# Designing a nanobody against a Pseudoalteromonas MbcA/ParS/Xre antitoxin family protein

Target sequence: MSDNVLDIAKLGQFCVKYFGNIENFNGWLDTPVLLFNGEPPRRYMNSIRGRELIKQAVNKLKYSHTA

Starting nanobody (positions count sequentially along each chain): QVQLVESGGGLVQPGGSLRLSCAASGSISSISLMGWYRQAPGKQRELVAHIDSYGDTNYADSVKGRFTISRDNAKNTVYLQMNSLKPEDTAVYYCNEEALYYDEDSGRLRSERSSWGQGTQVTVSS

Co-folded model of the target and the binder:
């Protein structure tokens, strides 16, 4: 349909690996997080820059388990 | 629907290697998360490895450094190379394709389909 929908799905396949399943990722999208000034990441999904910020945030979660 | 068939399982000694194959009947979706899972008797099915359409991978901690997931688009096949096998790797190994899409009405990522193979037995025993 729109290129936006496909780009969100591509972001999704990247992110879901780090949340274990689709439901965990969808839940995280609705959870206020400090990296987004206390807003849910879902508010950032519909723009190119917002999706970049989501990918950056997920990458930071990967590294938060490193000592 | 995609049909997935696993092969390459068998009996191997500790420290040995096996390569599992997952052949798909049709094209693996370009927006799909491919994975290997395993289930030992009396235990829950657990994730072993994922590979996405960009080739990015993720592994369970228990297999990191020993197992490698890969894909061959020309053969429509996903592989799991298992090295340094241990008795605790004994399980039935299942291949999975999760074809993903974004549902604008709900604002949620969803699975268009989730396809599983019938599994292949891996037994690591001396």
């Amino acid at each position: 349909m729109s290129d936006n929908v496909l780009d969100i799905a591509k972001l999704g396949q990247f992110c879901v690996k780090y949340f274990g399943n689709i439901e965990n990722f969808n839940g995280w999208l609705d959870t206020p997080v400090l990296l987004f000034n206390g807003e849910p990441p879902r508010r950032y999904m519909n723009s190119i820059r917002g999706r970049e910020l989501i990918k950056q945030a997920v990458n930071k979660l990967k590294y938060s388990h490193t000592a | 629907q995609v049909q997935l068939v696993e092969s390459g399982g068998g009996l191997v000694q500790p420290g040995g290697s096996l390569r599992l194959s997952c052949a798909a009947s049709g094209s693996i979706s370009s927006i799909s998360l491919m994975g290997w899972y395993r289930q030992a008797p009396g235990k829950q099915r657990e994730l072993v490895a994922h590979i996405d359409s960009y080739g990015d991978t993720n592994y369970a901690d228990s297999v990191k450094g020993r197992f490698t997931i890969s894909r061959d688009n020309a053969k429509n096949t996903v592989y799991l190379q298992m090295n340094s096998l241990k008795p605790e790797d004994t399980a039935v190994y299942y291949c999975n394709e999760e074809a993903l899409y974004y549902d604008e009405d709900s604002g949620r990522l969803r699975s268009e389909r989730s396809s599983w193979g019938q599994g292949t037995q891996v037994t690591v025993s001396s």

Every structure and outcome here is computed, and none is measured in the laboratory.

## Step 1

True or false: relative to the starting design, swapping L to I at position 33 and T to Y at position 57 would favor binding?

Prediction: True. In CDR1, L33 meets only the target's K17, while the branched I33 also reaches Q13 and V16. In CDR2, T57 grazes the target's K17 and Y18, whereas Y57 makes a backbone hydrogen bond with Y18. Either swap could be responsible, and both are carried forward in what is now the current lead.

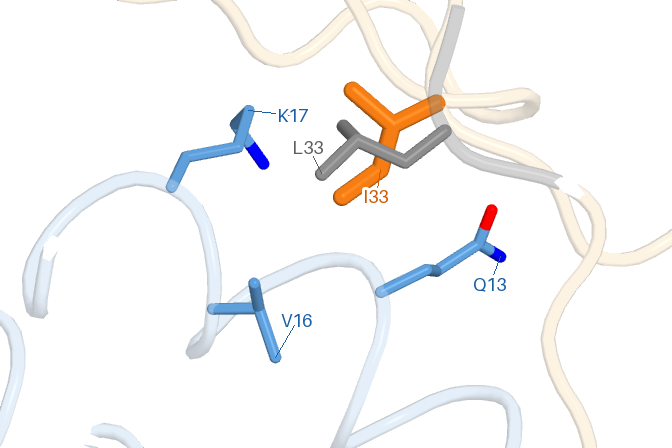
L to I at position 33 beside the target's Q13, V16 and K17, with the old side chain gray, the new one orange and target residues blue. These views use one predicted model apiece and draw its polar contacts as dashes; the text counts only contacts that most of the models share.

## Step 2

True or false: E to S at position 98 would boost the binder's affinity?

Prediction: False; affinity falls sharply, and no reliable complex emerges. E98 in CDR3 only brushes the target's I22, so contacts do not explain the loss. It may support the loop's shape, and it is kept.

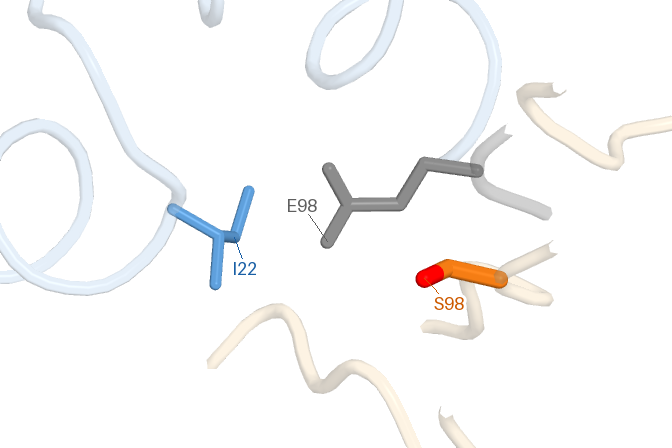
E to S at position 98, with the target's I22.

## Step 3

Does R to Y at position 108 improve or worsen binding?

Prediction: Neither; it looks neutral. R108 in CDR3 forms a salt bridge with the target's E23 and rests against N26. Tyrosine gives up the bridge, still meets N26 and adds contact with the target's R42, perhaps an even trade. The current lead stands.

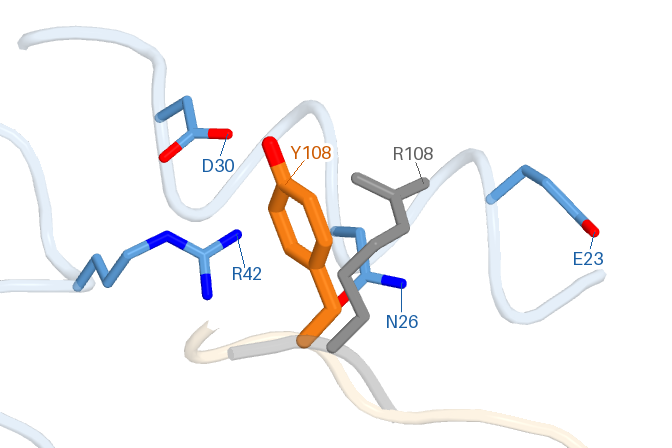
R to Y at position 108, with the target's E23, N26, D30 and R42.

## Step 4

What is the impact of Y to I at position 102 on binding strength?

Prediction: It decreases greatly, with no dependable placement of the binder. Y102 in CDR3 covers a nonpolar patch formed by the target's V5, I8, A9 and M45. Isoleucine is also nonpolar, but probably lacks the ring's reach and breadth. Y102 stays.

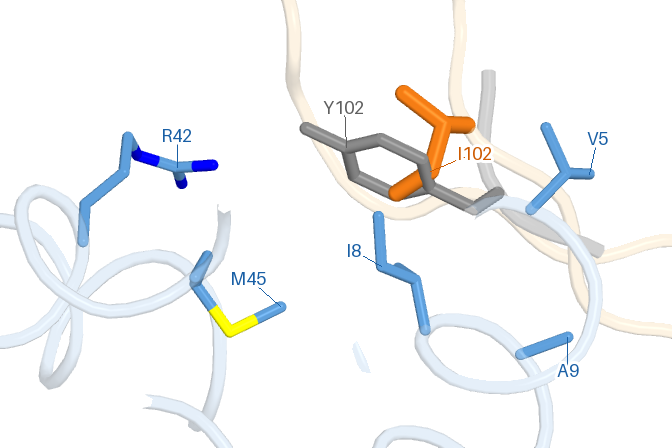
Y to I at position 102, with the target's V5, I8, A9 and M45.

## Step 5

True or false: relative to the current lead, L to N at position 100 with S to F at position 111 would favor binding?

Prediction: False; the pair strongly disfavors binding and leaves the docking uncertain. In CDR3, L100 lies against the target's Q13 and I22, and S111 skims I22. Polar asparagine may suit that surface poorly, or phenylalanine may crowd it. Neither is kept.

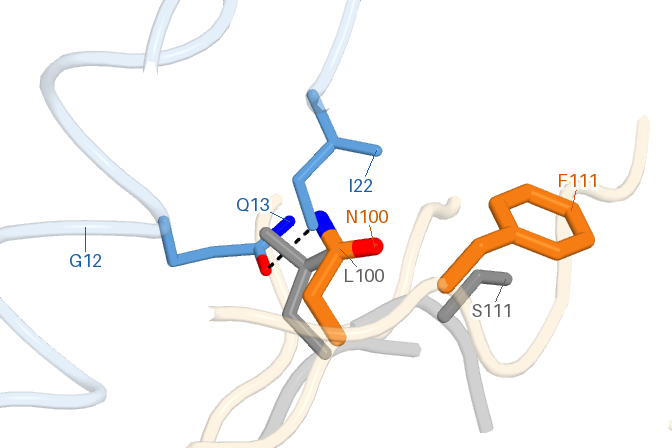
L to N at position 100 and S to F at position 111, with the target's G12, Q13 and I22.

## Step 6

True or false: Y to E at position 54 would raise affinity?

Prediction: True, affinity goes up. Y54 in CDR2 hydrogen-bonds to the target's K10 and leans on K10 and Q13, while E54 only grazes them. Direct contacts therefore do not explain the gain, though a negative charge near lysine plausibly helps. E54 joins the current lead.

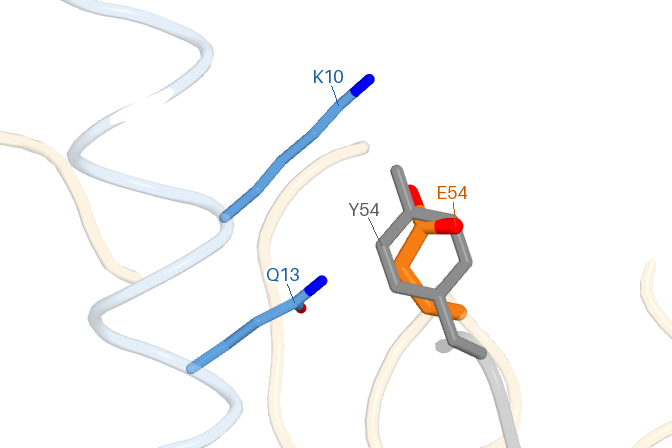
Y to E at position 54, with the target's K10 and Q13.

## Step 7

Is binding improved or worsened by G to A at position 107?

Prediction: Neither; it stays about level. This CDR3 position hydrogen-bonds to the target's R42 through its backbone, which alanine does too. The binder's R108 loses its salt bridge to the target's E23 at no evident cost. G107 remains.

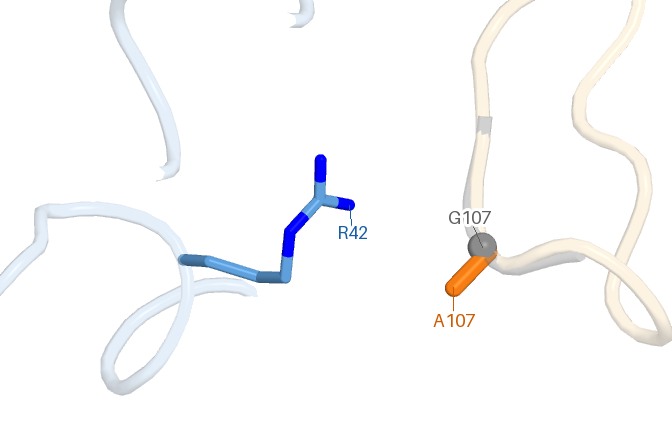
G to A at position 107, with the target's R42.

## Step 8

How do S to R at position 32 and I to L at position 33 affect binding strength?

Prediction: It decreases. Both CDR1 positions loosen their hold on the target's Q13. R32 lacks the backbone hydrogen bond that S32 makes to it, and L33 keeps only the target's V16 and K17. Either loss could matter, and both swaps are dropped.

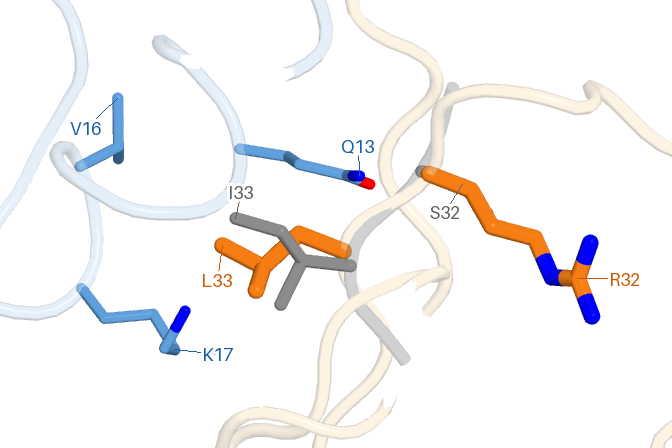
S to R at position 32 and I to L at position 33, with the target's Q13, V16 and K17.

## Step 9

True or false: compared with the current lead, D to P at position 56 would favor binding?

Prediction: False; it disfavors binding. D56 in CDR2 touches the target's F14, forms a salt bridge with K17 and hydrogen-bonds to Y18. Proline, uncharged and rigid, holds no lasting contact. The binder seems to shift, as its E54 takes over the target's K17 and its S32 and I33 lose their contacts with Q13. D56 stays.

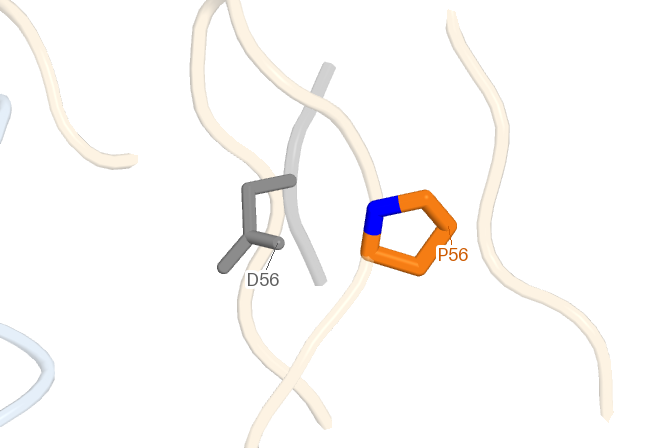
D to P at position 56, with the old binder laid onto the new pose and no target residue close enough to draw.

## Step 10

True or false: I to M at position 31 would boost affinity?

Prediction: False; affinity goes down. I31 in CDR1 fits against the target's L6, A9, K10 and Q13. Methionine keeps all but Q13, and the binder's L109 slips off the target's I22. A compact, branched side chain may seat better than a flexible one, and I31 is retained.

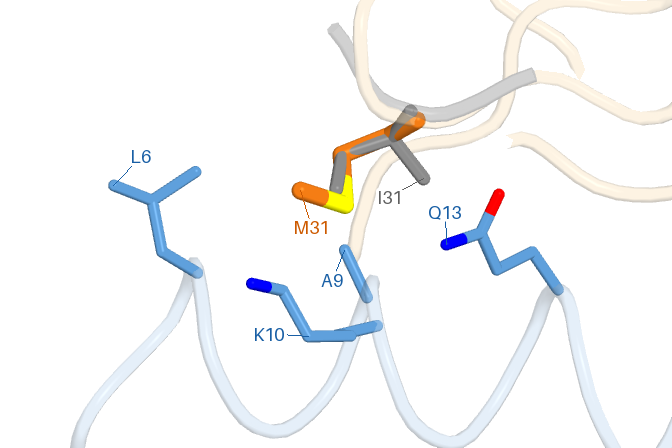
I to M at position 31, with the target's L6, A9, K10 and Q13.

## Step 11

Does Y to T at position 102 with G to K at position 107 improve or worsen binding?

Prediction: It worsens it greatly. T102 still meets the target's V5 and I8 and hydrogen-bonds to the backbone of V5 and A9, but loses M45. K107 keeps the backbone bond to the target's R42 and lies against R42 and N46, bringing like charges together. Step 4 makes the missing ring a likely cause, though lysine may contribute. Both are discarded.

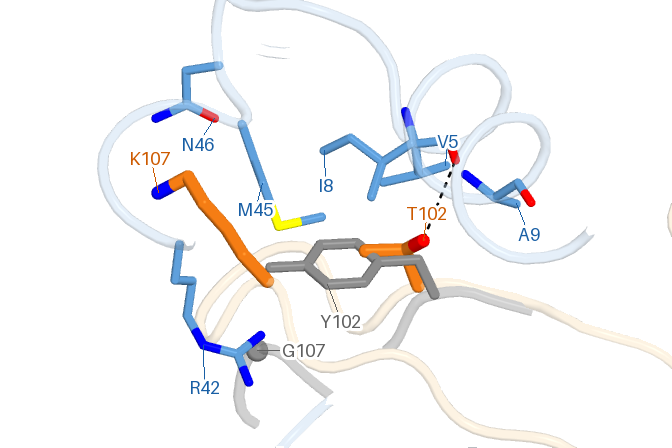
Y to T at position 102 and G to K at position 107, with the target's V5, I8, A9, R42, M45 and N46.

## Step 12

What do I to E at position 33 and D to Y at position 52 do to binding strength?

Prediction: It drops steeply, and no trustworthy pose is found. I33 contacts the target's Q13, V16 and K17, while D52 in CDR2 touches Q13 and forms a salt bridge with K17. The swaps put charge beside valine and replace a small acid with a bulky ring, either of which could disrupt the fit. The current lead is unchanged.

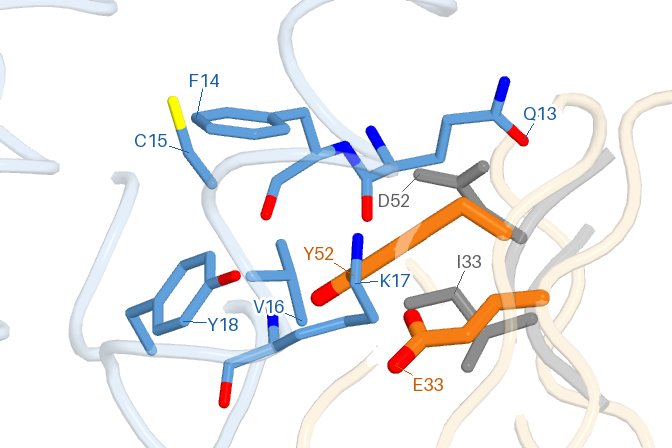
I to E at position 33 and D to Y at position 52, laid onto the earlier design's pose, with the target's Q13, V16 and K17.

## Step 13

True or false: relative to the current lead, I to V at position 31 with L to A at position 100 would favor binding?

Prediction: False; it strongly disfavors binding. V31 preserves isoleucine's contacts with the target's L6, A9, K10 and Q13. A100, however, loses the target's I22 and only brushes A9 and Q13. A gap at position 100 is the likelier cause, although it is not tested alone. Neither swap is adopted.

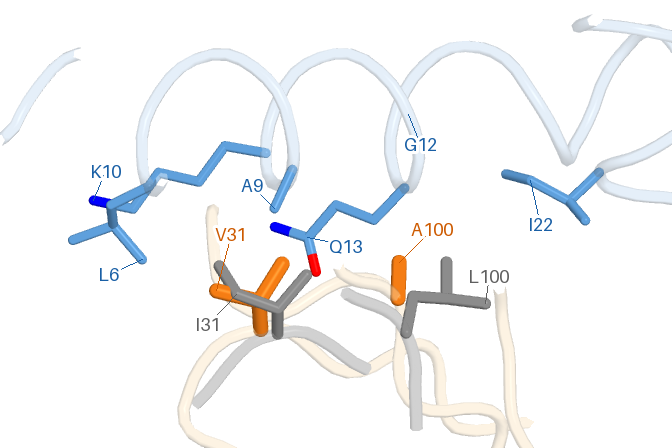
I to V at position 31 and L to A at position 100, with the target's L6, A9, K10, Q13 and I22.

## Step 14

True or false: N to Y at position 58 with L to I at position 100 would increase affinity?

Prediction: True, affinity rises. I100 keeps leucine's contacts with the target's Q13 and I22 and adds A9 and G12. In CDR2, N58 touches the target's Y18, but Y58 finds no steady partner, and the binder's I33 and D52 lose interactions with the target's K17. A closer fit at position 100 may outweigh these losses, but neither swap is isolated. Both enter the current lead.

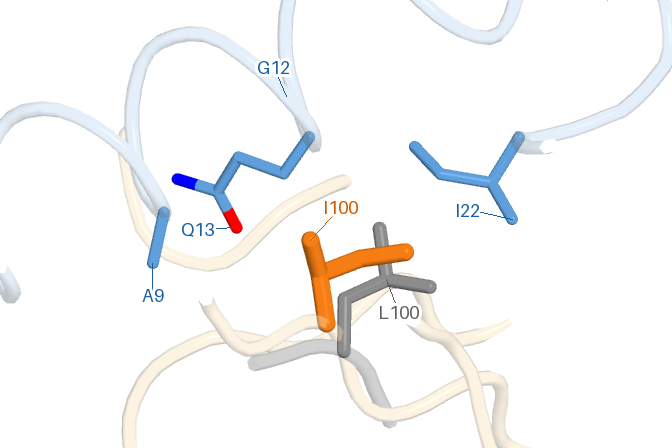
L to I at position 100, with the target's A9, G12, Q13 and I22.

## Step 15

Does S to A at position 32 help or hurt binding?

Prediction: It hurts. The backbone hydrogen bond to the target's Q13 disappears, and the binder's neighboring I31 loses contact with the target's A9, K10 and Q13. Since arginine also loses this bond, serine may help hold CDR1 in position. S32 stays.

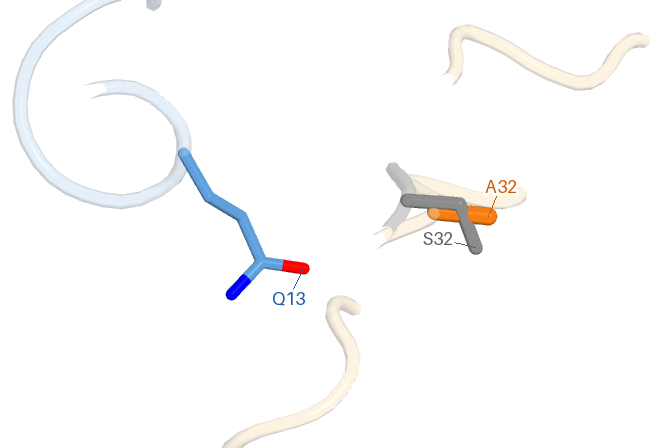
S to A at position 32, with the target's Q13.

## Step 16

What is the impact on binding strength of S to D at position 53 with L to F at position 109?

Prediction: It decreases. In CDR2, D53 gains a salt bridge with the target's K10 and still hydrogen-bonds to Q13, but lacks serine's backbone bond to Q13. In CDR3, F109 keeps leucine's contacts with the target's I8, G12, I22, F25 and N26, adding L29 and M45. Meanwhile the binder's I100 loses the target's A9, and S111 loses I22. The added contacts may come at the expense of neighboring ones, and both swaps are set aside.

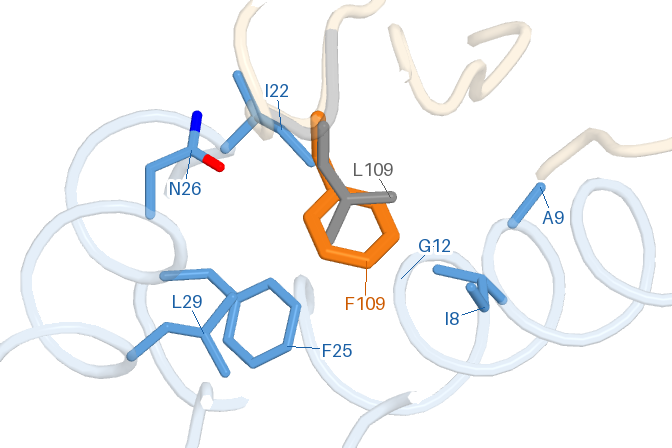
L to F at position 109, with the target's I8, G12, I22, F25, N26 and L29.

## Step 17

True or false: relative to the current lead, S to Q at position 111 would favor binding?

Prediction: False; it disfavors binding. Glutamine touches the target's I22 as serine does and adds a hydrogen bond to its backbone, while the binder's S32 loses its bond to the target's Q13. The local contacts do not explain the decline, though a longer side chain might nudge the binder out of place. S111 remains.

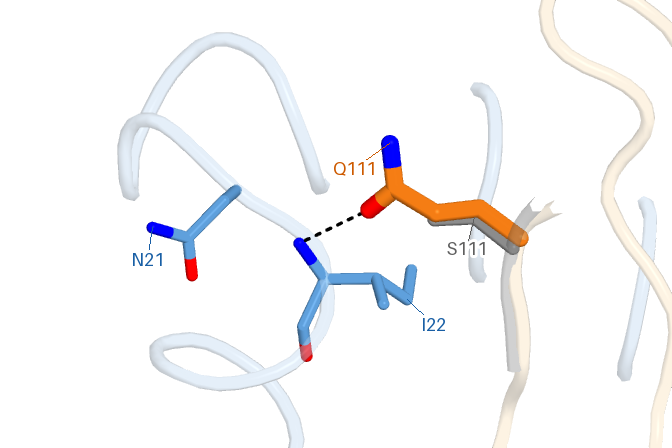
S to Q at position 111, with the target's N21 and I22.

## What this target wants from a binder

The best design comes from step 14 and is predicted to bind far better than the start, with a confidently modelled interface. It carries the binder residues I33, E54, Y57, Y58 and I100.

Final sequence: QVQLVESGGGLVQPGGSLRLSCAASGSISSISIMGWYRQAPGKQRELVAHIDSEGDYYYADSVKGRFTISRDNAKNTVYLQMNSLKPEDTAVYYCNEEAIYYDEDSGRLRSERSSWGQGTQVTVSS

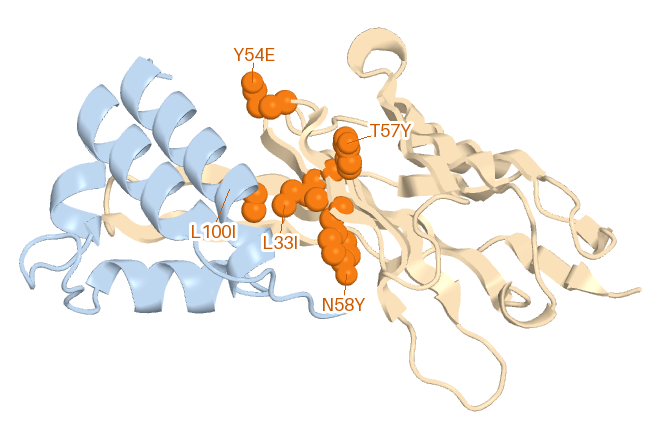
The whole final complex, with the target pale blue, the binder pale orange and side chains that differ from the start as orange spheres.

The predictions favor well-fitted nonpolar side chains in CDR3, set against the target's helices. The binder's Y102 covers the target's V5, I8 and M45, and its ring appears hard to replace. The binder's I100 meets the target's A9, G12, Q13 and I22, while its L109 meets I8, G12, I22 and F25.

Around the target's Q13, the predictions favor isoleucine at binder positions 31 and 33, and serine at 32 and 53 for their hydrogen bonds. They also favor acids in CDR2 at positions 52, 54 and 56, near the target's lysines, with E54 forming a salt bridge to the target's K10 in the final model. The binder's E98 is worth keeping despite its scant contact, while position 107 tolerates alanine and 108 tolerates tyrosine.

The predictions argue against smaller side chains at binder position 102, small or polar ones at 100, proline at 56 and larger ones at 111, although some of this evidence comes from paired swaps. Extra contacts alone do not reliably strengthen predicted binding, especially when existing ones around the target's Q13 and I22 are lost.